The target was a pyridoxamine 5'-phosphate oxidase N-terminal domain-containing protein from Campylobacterales.

Target sequence: MNKLTNEEIIDAFKTFPKDKFSLTLSTTSKDNEPLTSYSPFVEDDNKFYVVMSSALPHYKNIEDTLKAHVFLIEDEKDASHIYARKRLYFSASCKIVEGEKYFELFDKRYGDNLSFIRKMKDFKIVELTPKDKSLVLGFGAAYLMNEEGKLIEKNISHK

Starting minibinder sequence: NEERMERAAANVFRGILAELDLDDAQAEEYIQALADFLREKGFSPAFVERVVRRLRRIWREHKQ

Predicted complex (target, then binder):
Amino acid sequence: MNKLTNEEIIDAFKTFPKDKFSLTLSTTSKDNEPLTSYSPFVEDDNKFYVVMSSALPHYKNIEDTLKAHVFLIEDEKDASHIYARKRLYFSASCKIVEGEKYFELFDKRYGDNLSFIRKMKDFKIVELTPKDKSLVLGFGAAYLMNEEGKLIEKNISHK
Amino acid sequence: NEERMERAAANVFRGILAELDLDDAQAEEYIQALADFLREKGFSPAFVERVVRRLRRIWREHKQ
Repeated sequence: MNKLTNEEIIDAFKTFPKDKFSLTLSTTSKDNEPLTSYSPFVEDDNKFYVVMSSALPHYKNIEDTLKAHVFLIEDEKDASHIYARKRLYFSASCKIVEGEKYFELFDKRYGDNLSFIRKMKDFKIVELTPKDKSLVLGFGAAYLMNEEGKLIEKNISHK
Repeated sequence: NEERMERAAANVFRGILAELDLDDAQAEEYIQALADFLREKGFSPAFVERVVRRLRRIWREHKQ
């Protein structure tokens, strides 16, 4: 089996989110209660942006902690094995952002489906700045990328 | 076009109702925000009224 080059691995980090239209988000309350939720997202300039109502618990958690964990995983039906599902995940720092330019990112990706949210005062956009990112492409194929986009560690098949 | 925009407005509203527990005043605020967006896009008053009636029907059915 040919090993993936560093360039191929870096490209996989870039391309994995492209066919996903929501991400799974993990947040915690101030009392350390975990919460799993999801959100539509866009990617721009090495950051992720999500949209959510400020009336929901995951917004409160983000407002209180400014932290989240992001999880993107291939559909089960596409997986070669239950323990080999391809996935990308990372911790992120959070920042609540404002401005028409952020809604325009969502317009480009979702068209009219989400365009109305800009009129809703309780809908907020959260900027997620990834820390080190983990990508798994299969058994023995786990990779780590730092905040500067450099591969830190490669998990290449031992055999 | 009007058909696509009406469907998008209804889908957004149903998504909000699936996530938020609203009272009547809050639901009307969302309906009017959706209507305001359509007015800003230049849709006719008759079309906007039709969409508002559909959104109010969705709200009534949701409450049942």

All structures and binding outcomes described here were computed, not measured.

The first step, Y30N, altered the binder's second helix, where Tyr30 lay against target Met120 and Asp122 and hydrogen-bonded to the aspartate. Predicted binding deteriorated relative to the starting sequence, which remained the working design. The variant could not be placed reliably on the target. Asparagine is polar but much shorter than tyrosine, and probably could not reach the same partners.

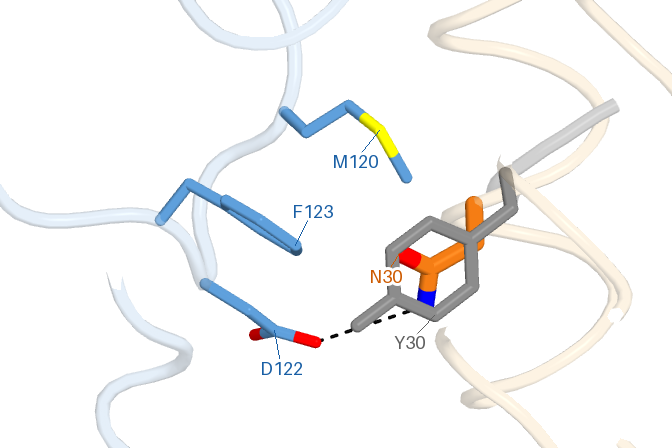
Y30N is shown near target Met120, Asp122 and Phe123, with the old side chain gray, the new one orange and target residues blue. These views use one predicted model apiece and draw its polar contacts as dashes; the description keeps to bonds found in a majority of the models.

The mutation A33S added a hydroxyl to binder Ala33, which rested against target Lys119 one helical turn further along. This binder was expected to hold the target about as tightly as the working design, and was not adopted. Ser33 only grazed target Lys119 and Met120, apparently small enough to fit but offering no advantage.

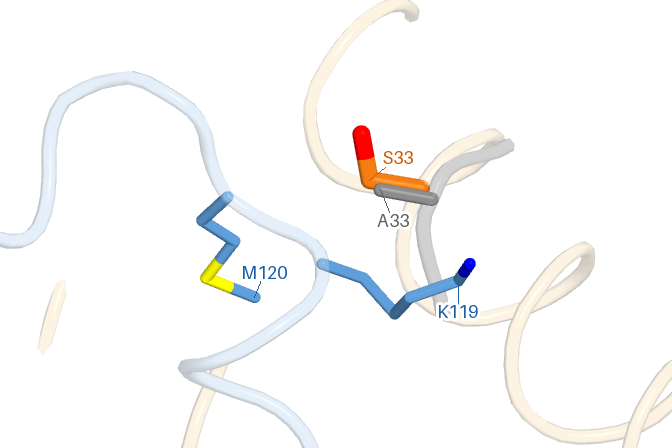
A33S is shown beside target Lys119 and Met120.

Binder Phe37, also in the second helix, contacted target Ser115, Phe116, Arg118 and Lys119. The prediction for F37K placed it below the working design. No dependable binding arrangement emerged, possibly because the mutation put a positive charge beside two positively charged target residues.

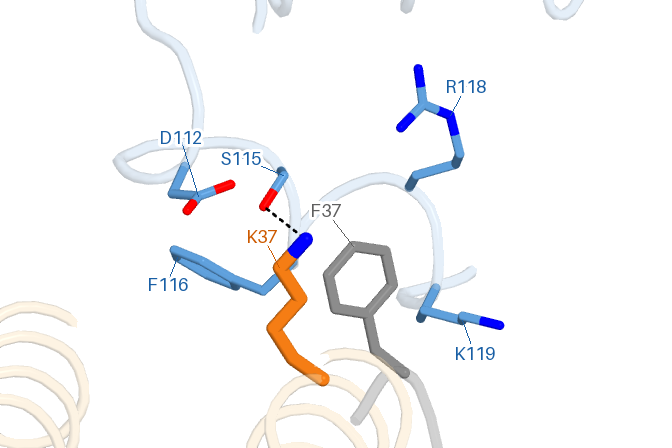
F37K is shown with target Asp112, Ser115, Phe116, Arg118 and Lys119.

F37L exchanged the same ring, which spanned those four target residues, for a branched aliphatic side chain. In the model, it appeared to impair binding. The position of the binder was uncertain, so the cause was unclear, but hydrophobicity alone did not seem sufficient here.

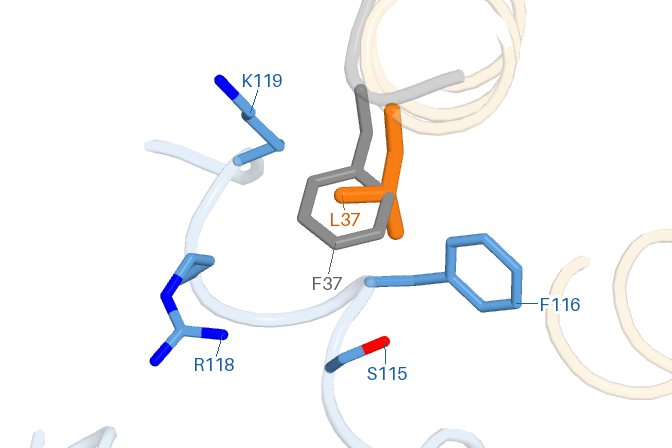
F37L is shown among target Ser115, Phe116, Arg118 and Lys119.

Y30F kept the binder's ring next to target Met120 and removed the hydroxyl available for hydrogen bonding to target Asp122. Under this mutation, predicted affinity went down, and the complex was too uncertain for contacts to be assigned. Because the two residues differ by only an oxygen atom, the comparison suggested that the hydrogen bond mattered.

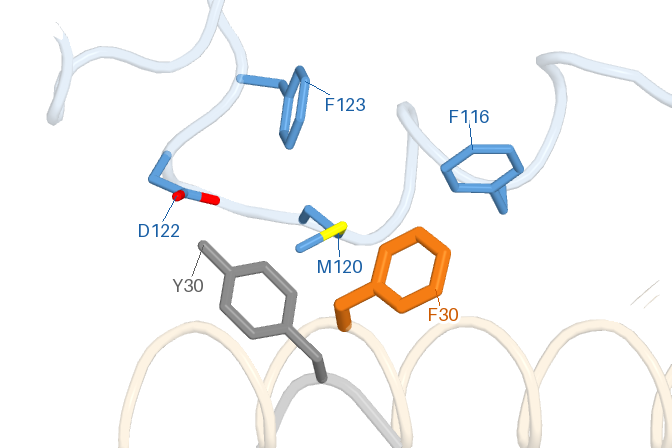
Y30F is shown with target Phe116, Met120, Asp122 and Phe123.

In Y30V, a short, branched side chain replaced the tyrosine that met target Met120 and Asp122. The mutation made computed binding weaker and left the binder without a well-defined placement. Valine lacks both the reach and the hydroxyl of tyrosine and is a relatively poor helix former, any of which may have contributed.

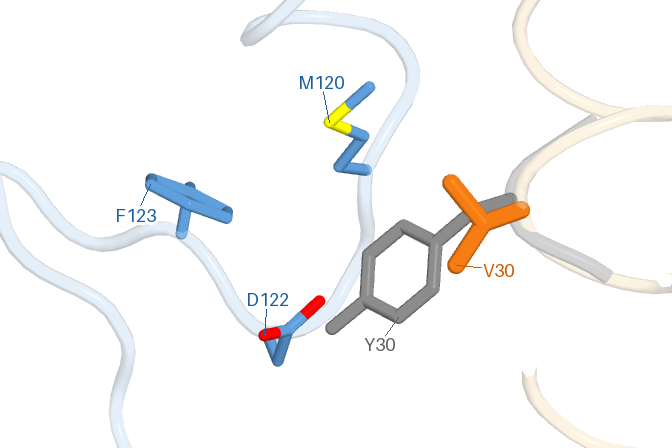
The Y30V variant is superimposed on the working design's pose, near target Met120, Asp122 and Phe123.

The next step, L38K, changed a leucine in the binder's second helix that touched target Phe116. Modelled binding fell off relative to the working design, and no trustworthy complex was obtained. A likely reason was the cost of drawing a charged group out of water into a nonpolar contact.

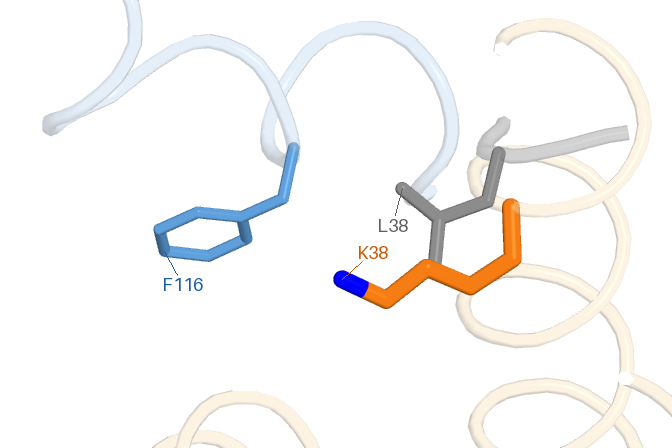
L38K is shown beside target Phe116.

Binder Ala9 approached the same target Phe116 from the first helix. Following A9M, the binder was predicted to bind less tightly. The methionine's contacts could not be established, but its long side chain may have crowded a space suited to a methyl group.

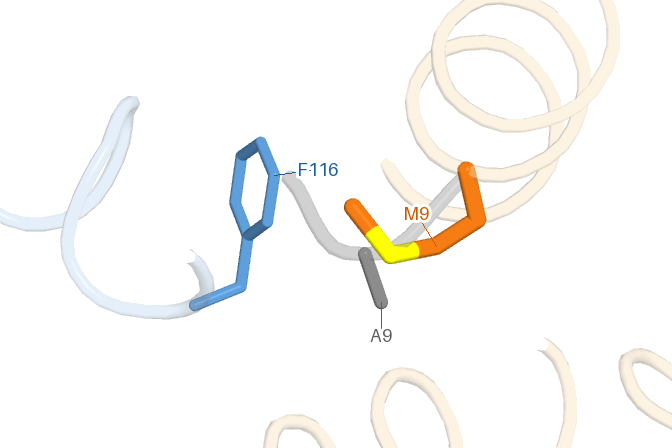
A9M is shown next to target Phe116.

A33Y put a large aromatic residue in place of the binder alanine adjoining target Lys119. Computation ranked it below the working design, without settling on a reliable orientation. Since serine had been tolerated, excess bulk was a plausible explanation.

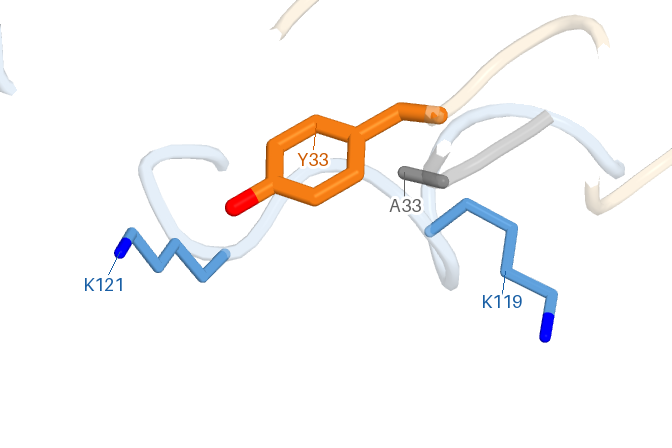
A33Y is shown with target Lys119 and Lys121.

F37S returned to the binder ring that met target Ser115, Phe116, Arg118 and Lys119, substituting a small polar residue. It appeared to have little effect on predicted binding and was not carried forward. Ser37 touched only target Phe116, while binder Lys41 gained a hydrogen bond to target Ser115. That bond may have offset the lost packing, and the ring did not seem indispensable.

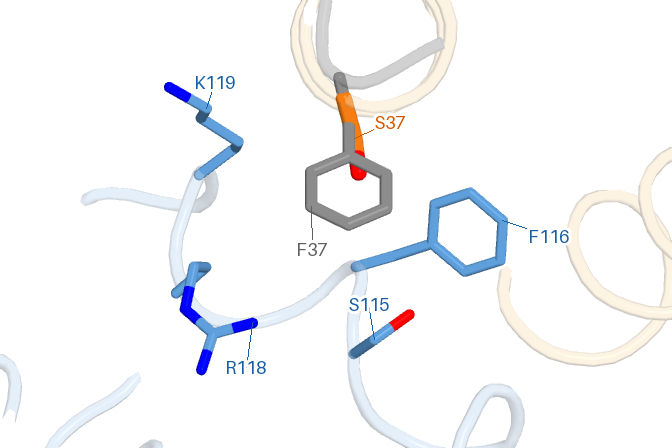
F37S is shown among target Ser115, Phe116, Arg118 and Lys119.

Glu40, in the binder's second helix, lay against target Lys119 and formed a salt bridge with it. Under E40Q, computed affinity dropped, and the mode of binding became uncertain. Glutamine has nearly the shape of glutamate but is neutral, which pointed to the negative charge as the useful feature.

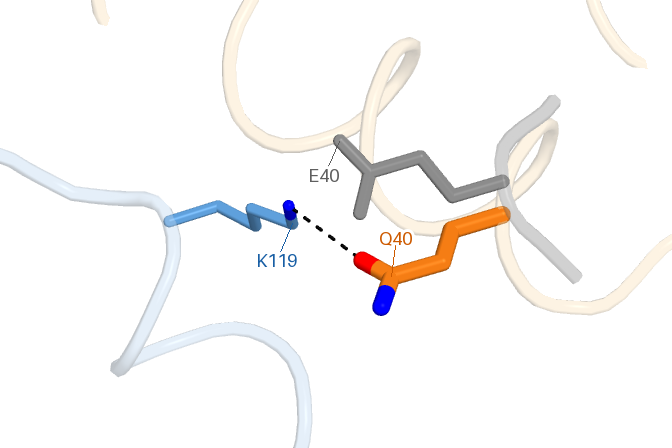
E40Q is shown beside target Lys119.

E40K reversed the charge of the glutamate paired with target Lys119. This made predicted binding weaker. The model offered no dependable contacts for Lys40, but an attraction had presumably given way to repulsion between two lysines.

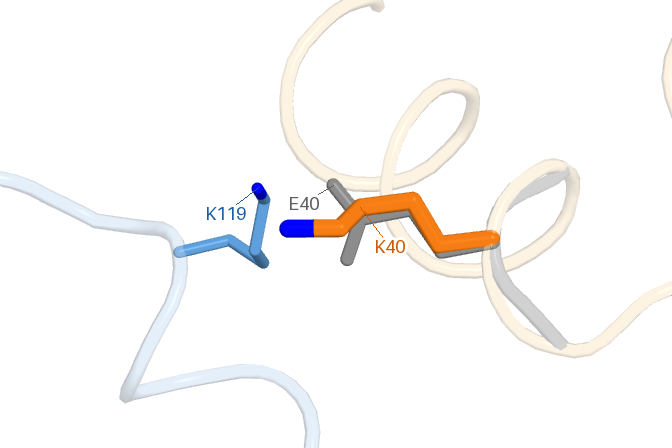
The E40K variant is overlaid on the working design's pose, next to target Lys119.

With F37M, a flexible, sulfur-containing side chain replaced the binder ring lying across target Ser115, Phe116, Arg118 and Lys119. Modelled binding held roughly steady, and the working design kept Phe37. Met37 retained all those partners except Ser115, while binder Glu19 lost contact with target Leu56. Flexibility may have let methionine adapt, although neither size nor hydrophobicity explained why serine and methionine were tolerated and leucine was not.

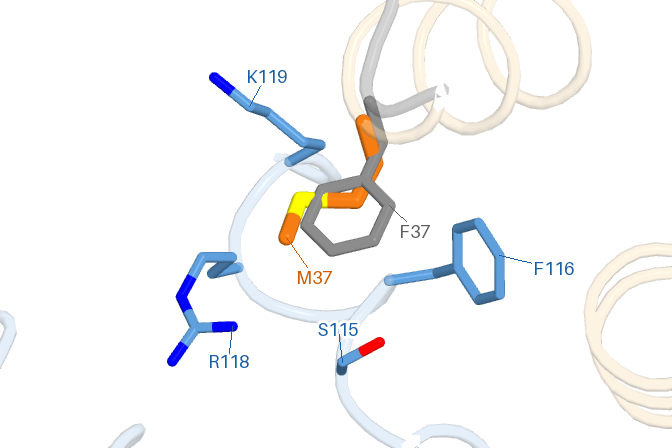
F37M is shown with target Ser115, Phe116, Arg118 and Lys119.

Y30E introduced an acid where the binder's tyrosine contacted target Met120 and hydrogen-bonded to target Asp122. The resulting binder was expected to bind less tightly, and it could not be positioned with confidence. Repulsion from the aspartate may have contributed, but the four replacements together suggested a need for both the ring and its hydroxyl.

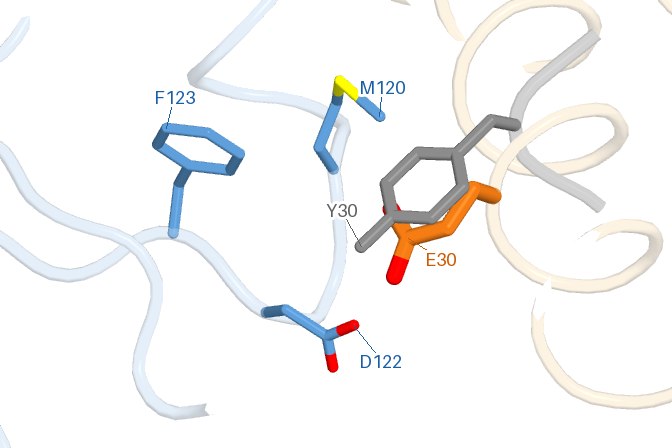
Y30E is shown near target Met120, Asp122 and Phe123.

A9S added a hydroxyl to the first-helix alanine that touched target Phe116. The calculation placed this variant below the working design and left its contacts unresolved. Serine is more polar than alanine and less favorable in a helix. Taken with A9M, the result suggested that this position called for a side chain both small and nonpolar.

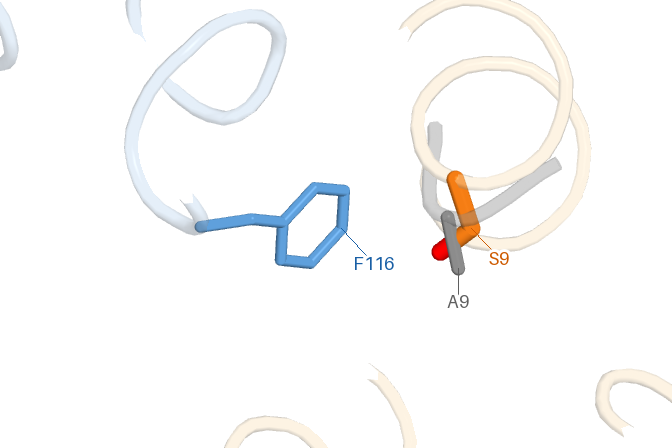
A9S is shown beside target Phe116.

E40Y substituted an aromatic residue for the binder glutamate that formed the salt bridge with target Lys119. It appeared to weaken binding in the prediction, which yielded no convincing complex. Like glutamine and lysine, tyrosine lacks the negative charge, the simplest explanation for all three outcomes.

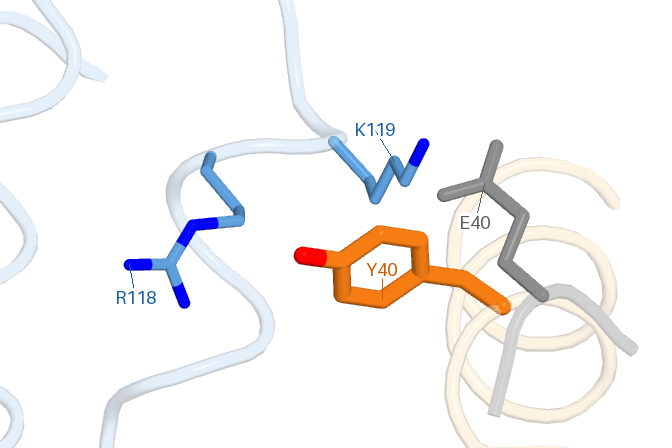
E40Y is shown with target Arg118 and Lys119.

L34A shortened Leu34, in the binder's second helix, which packed against target Phe116 and Met120. Under this mutation, predicted affinity rose sharply, and the variant became the working design. Ala34 kept the contact with Phe116 but not Met120, and binder Ala8 in the first helix now reached Phe116 as well. The leucine may have been too bulky, its removal letting both helices settle around the target ring.

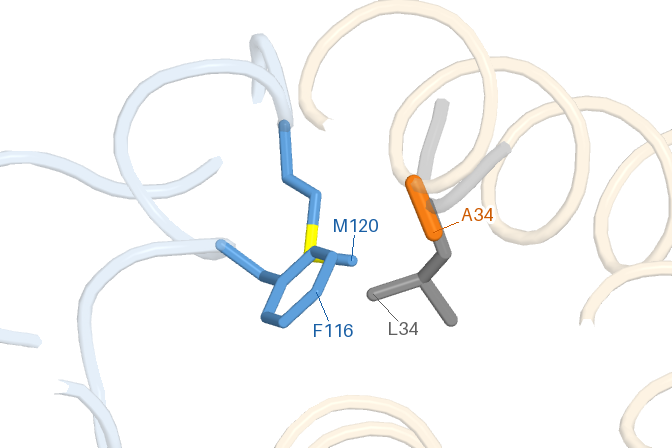
L34A is shown with target Phe116 and Met120.

V12L lengthened Val12 in the binder's first helix, which touched target Leu114 and Met120 once Ala34 was in place. The mutation made modelled binding stronger and joined L34A in the working design. Leu12 contacted target Phe116, Ile117 and Met120. Binder Arg4 gained packing against target Asp112, and binder Ala8 shifted from Phe116 to that aspartate. Leucine probably filled this hydrophobic patch better, and its greater helix propensity may also have helped.

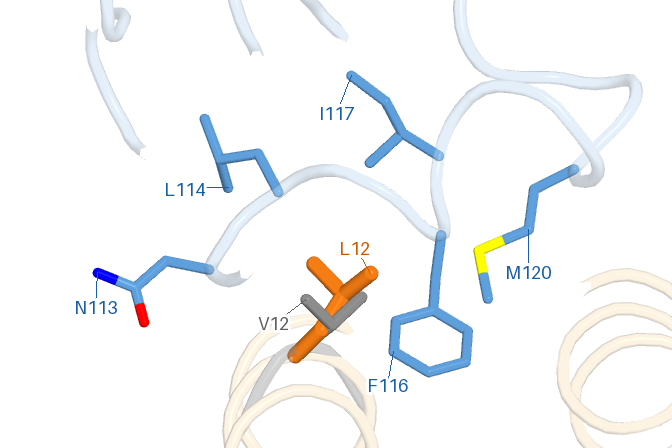
V12L is shown among target Asn113, Leu114, Phe116, Ile117 and Met120.

M5N placed a shorter, polar residue at binder Met5, which extended from the first helix to target Asp112 and Phe116. Predicted binding deteriorated relative to the working design, so methionine was retained. Asn5 made only glancing contact with those two residues, although binder Ala8 regained its contact with Phe116. The amide was probably too short and polar to cover the ring as methionine had.

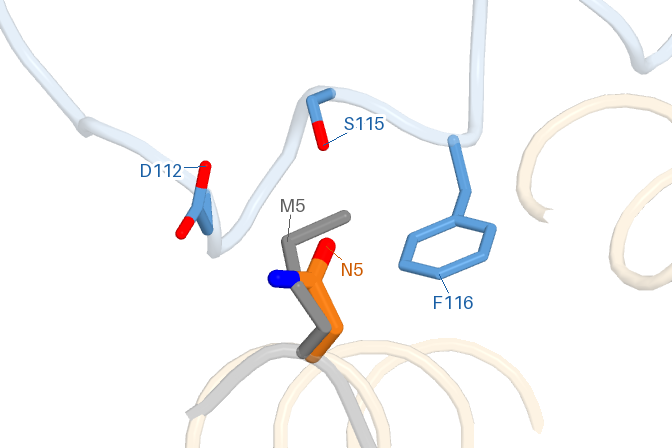
M5N is shown near target Asp112, Ser115 and Phe116.

The highest-ranked design of the series carried L34A and V12L. It was predicted to bind far better than the starting sequence, and its interface was modelled with confidence.

Final sequence: NEERMERAAANLFRGILAELDLDDAQAEEYIQAAADFLREKGFSPAFVERVVRRLRRIWREHKQ

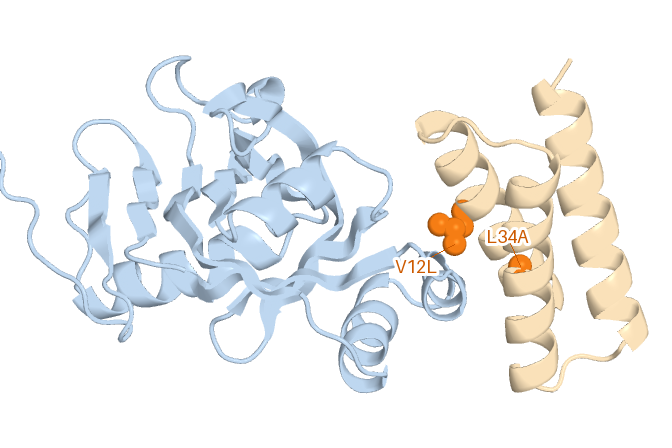
The whole final complex is shown with the target pale blue, the binder pale orange and the side chains changed by L34A and V12L as orange spheres.

Overall, the predictions favored a binder that surrounded target Phe116 with nonpolar side chains of well-matched size: Met5, Ala9 and Leu12 from the first helix, and Ala34, Phe37 and Leu38 from the second. Alanine was preferred at binder positions 9 and 34, whereas position 12 benefited from the reach of leucine toward target Ile117. Position 33 accepted a small residue, and position 37 accepted phenylalanine, methionine or serine, at least in the starting background. Binder Ile16 extended the interface to target Met120 and Phe123, and binder Glu19 and Leu20 to target Leu56, but these positions were not varied.

Around this hydrophobic center, the predictions favored complementary polar partners: binder Tyr30 hydrogen-bonded to target Asp122, and binder Glu40 paired with target Lys119. A further salt bridge, from binder Arg4 to target Asp112, was present but untested. The changes to avoid, according to the models, were added bulk at binder positions 9 and 33, leucine at 34 or 37, polar or charged replacements at 5, 9 and 38, lysine at 37, and loss of either the tyrosine at 30 or the negative charge at 40.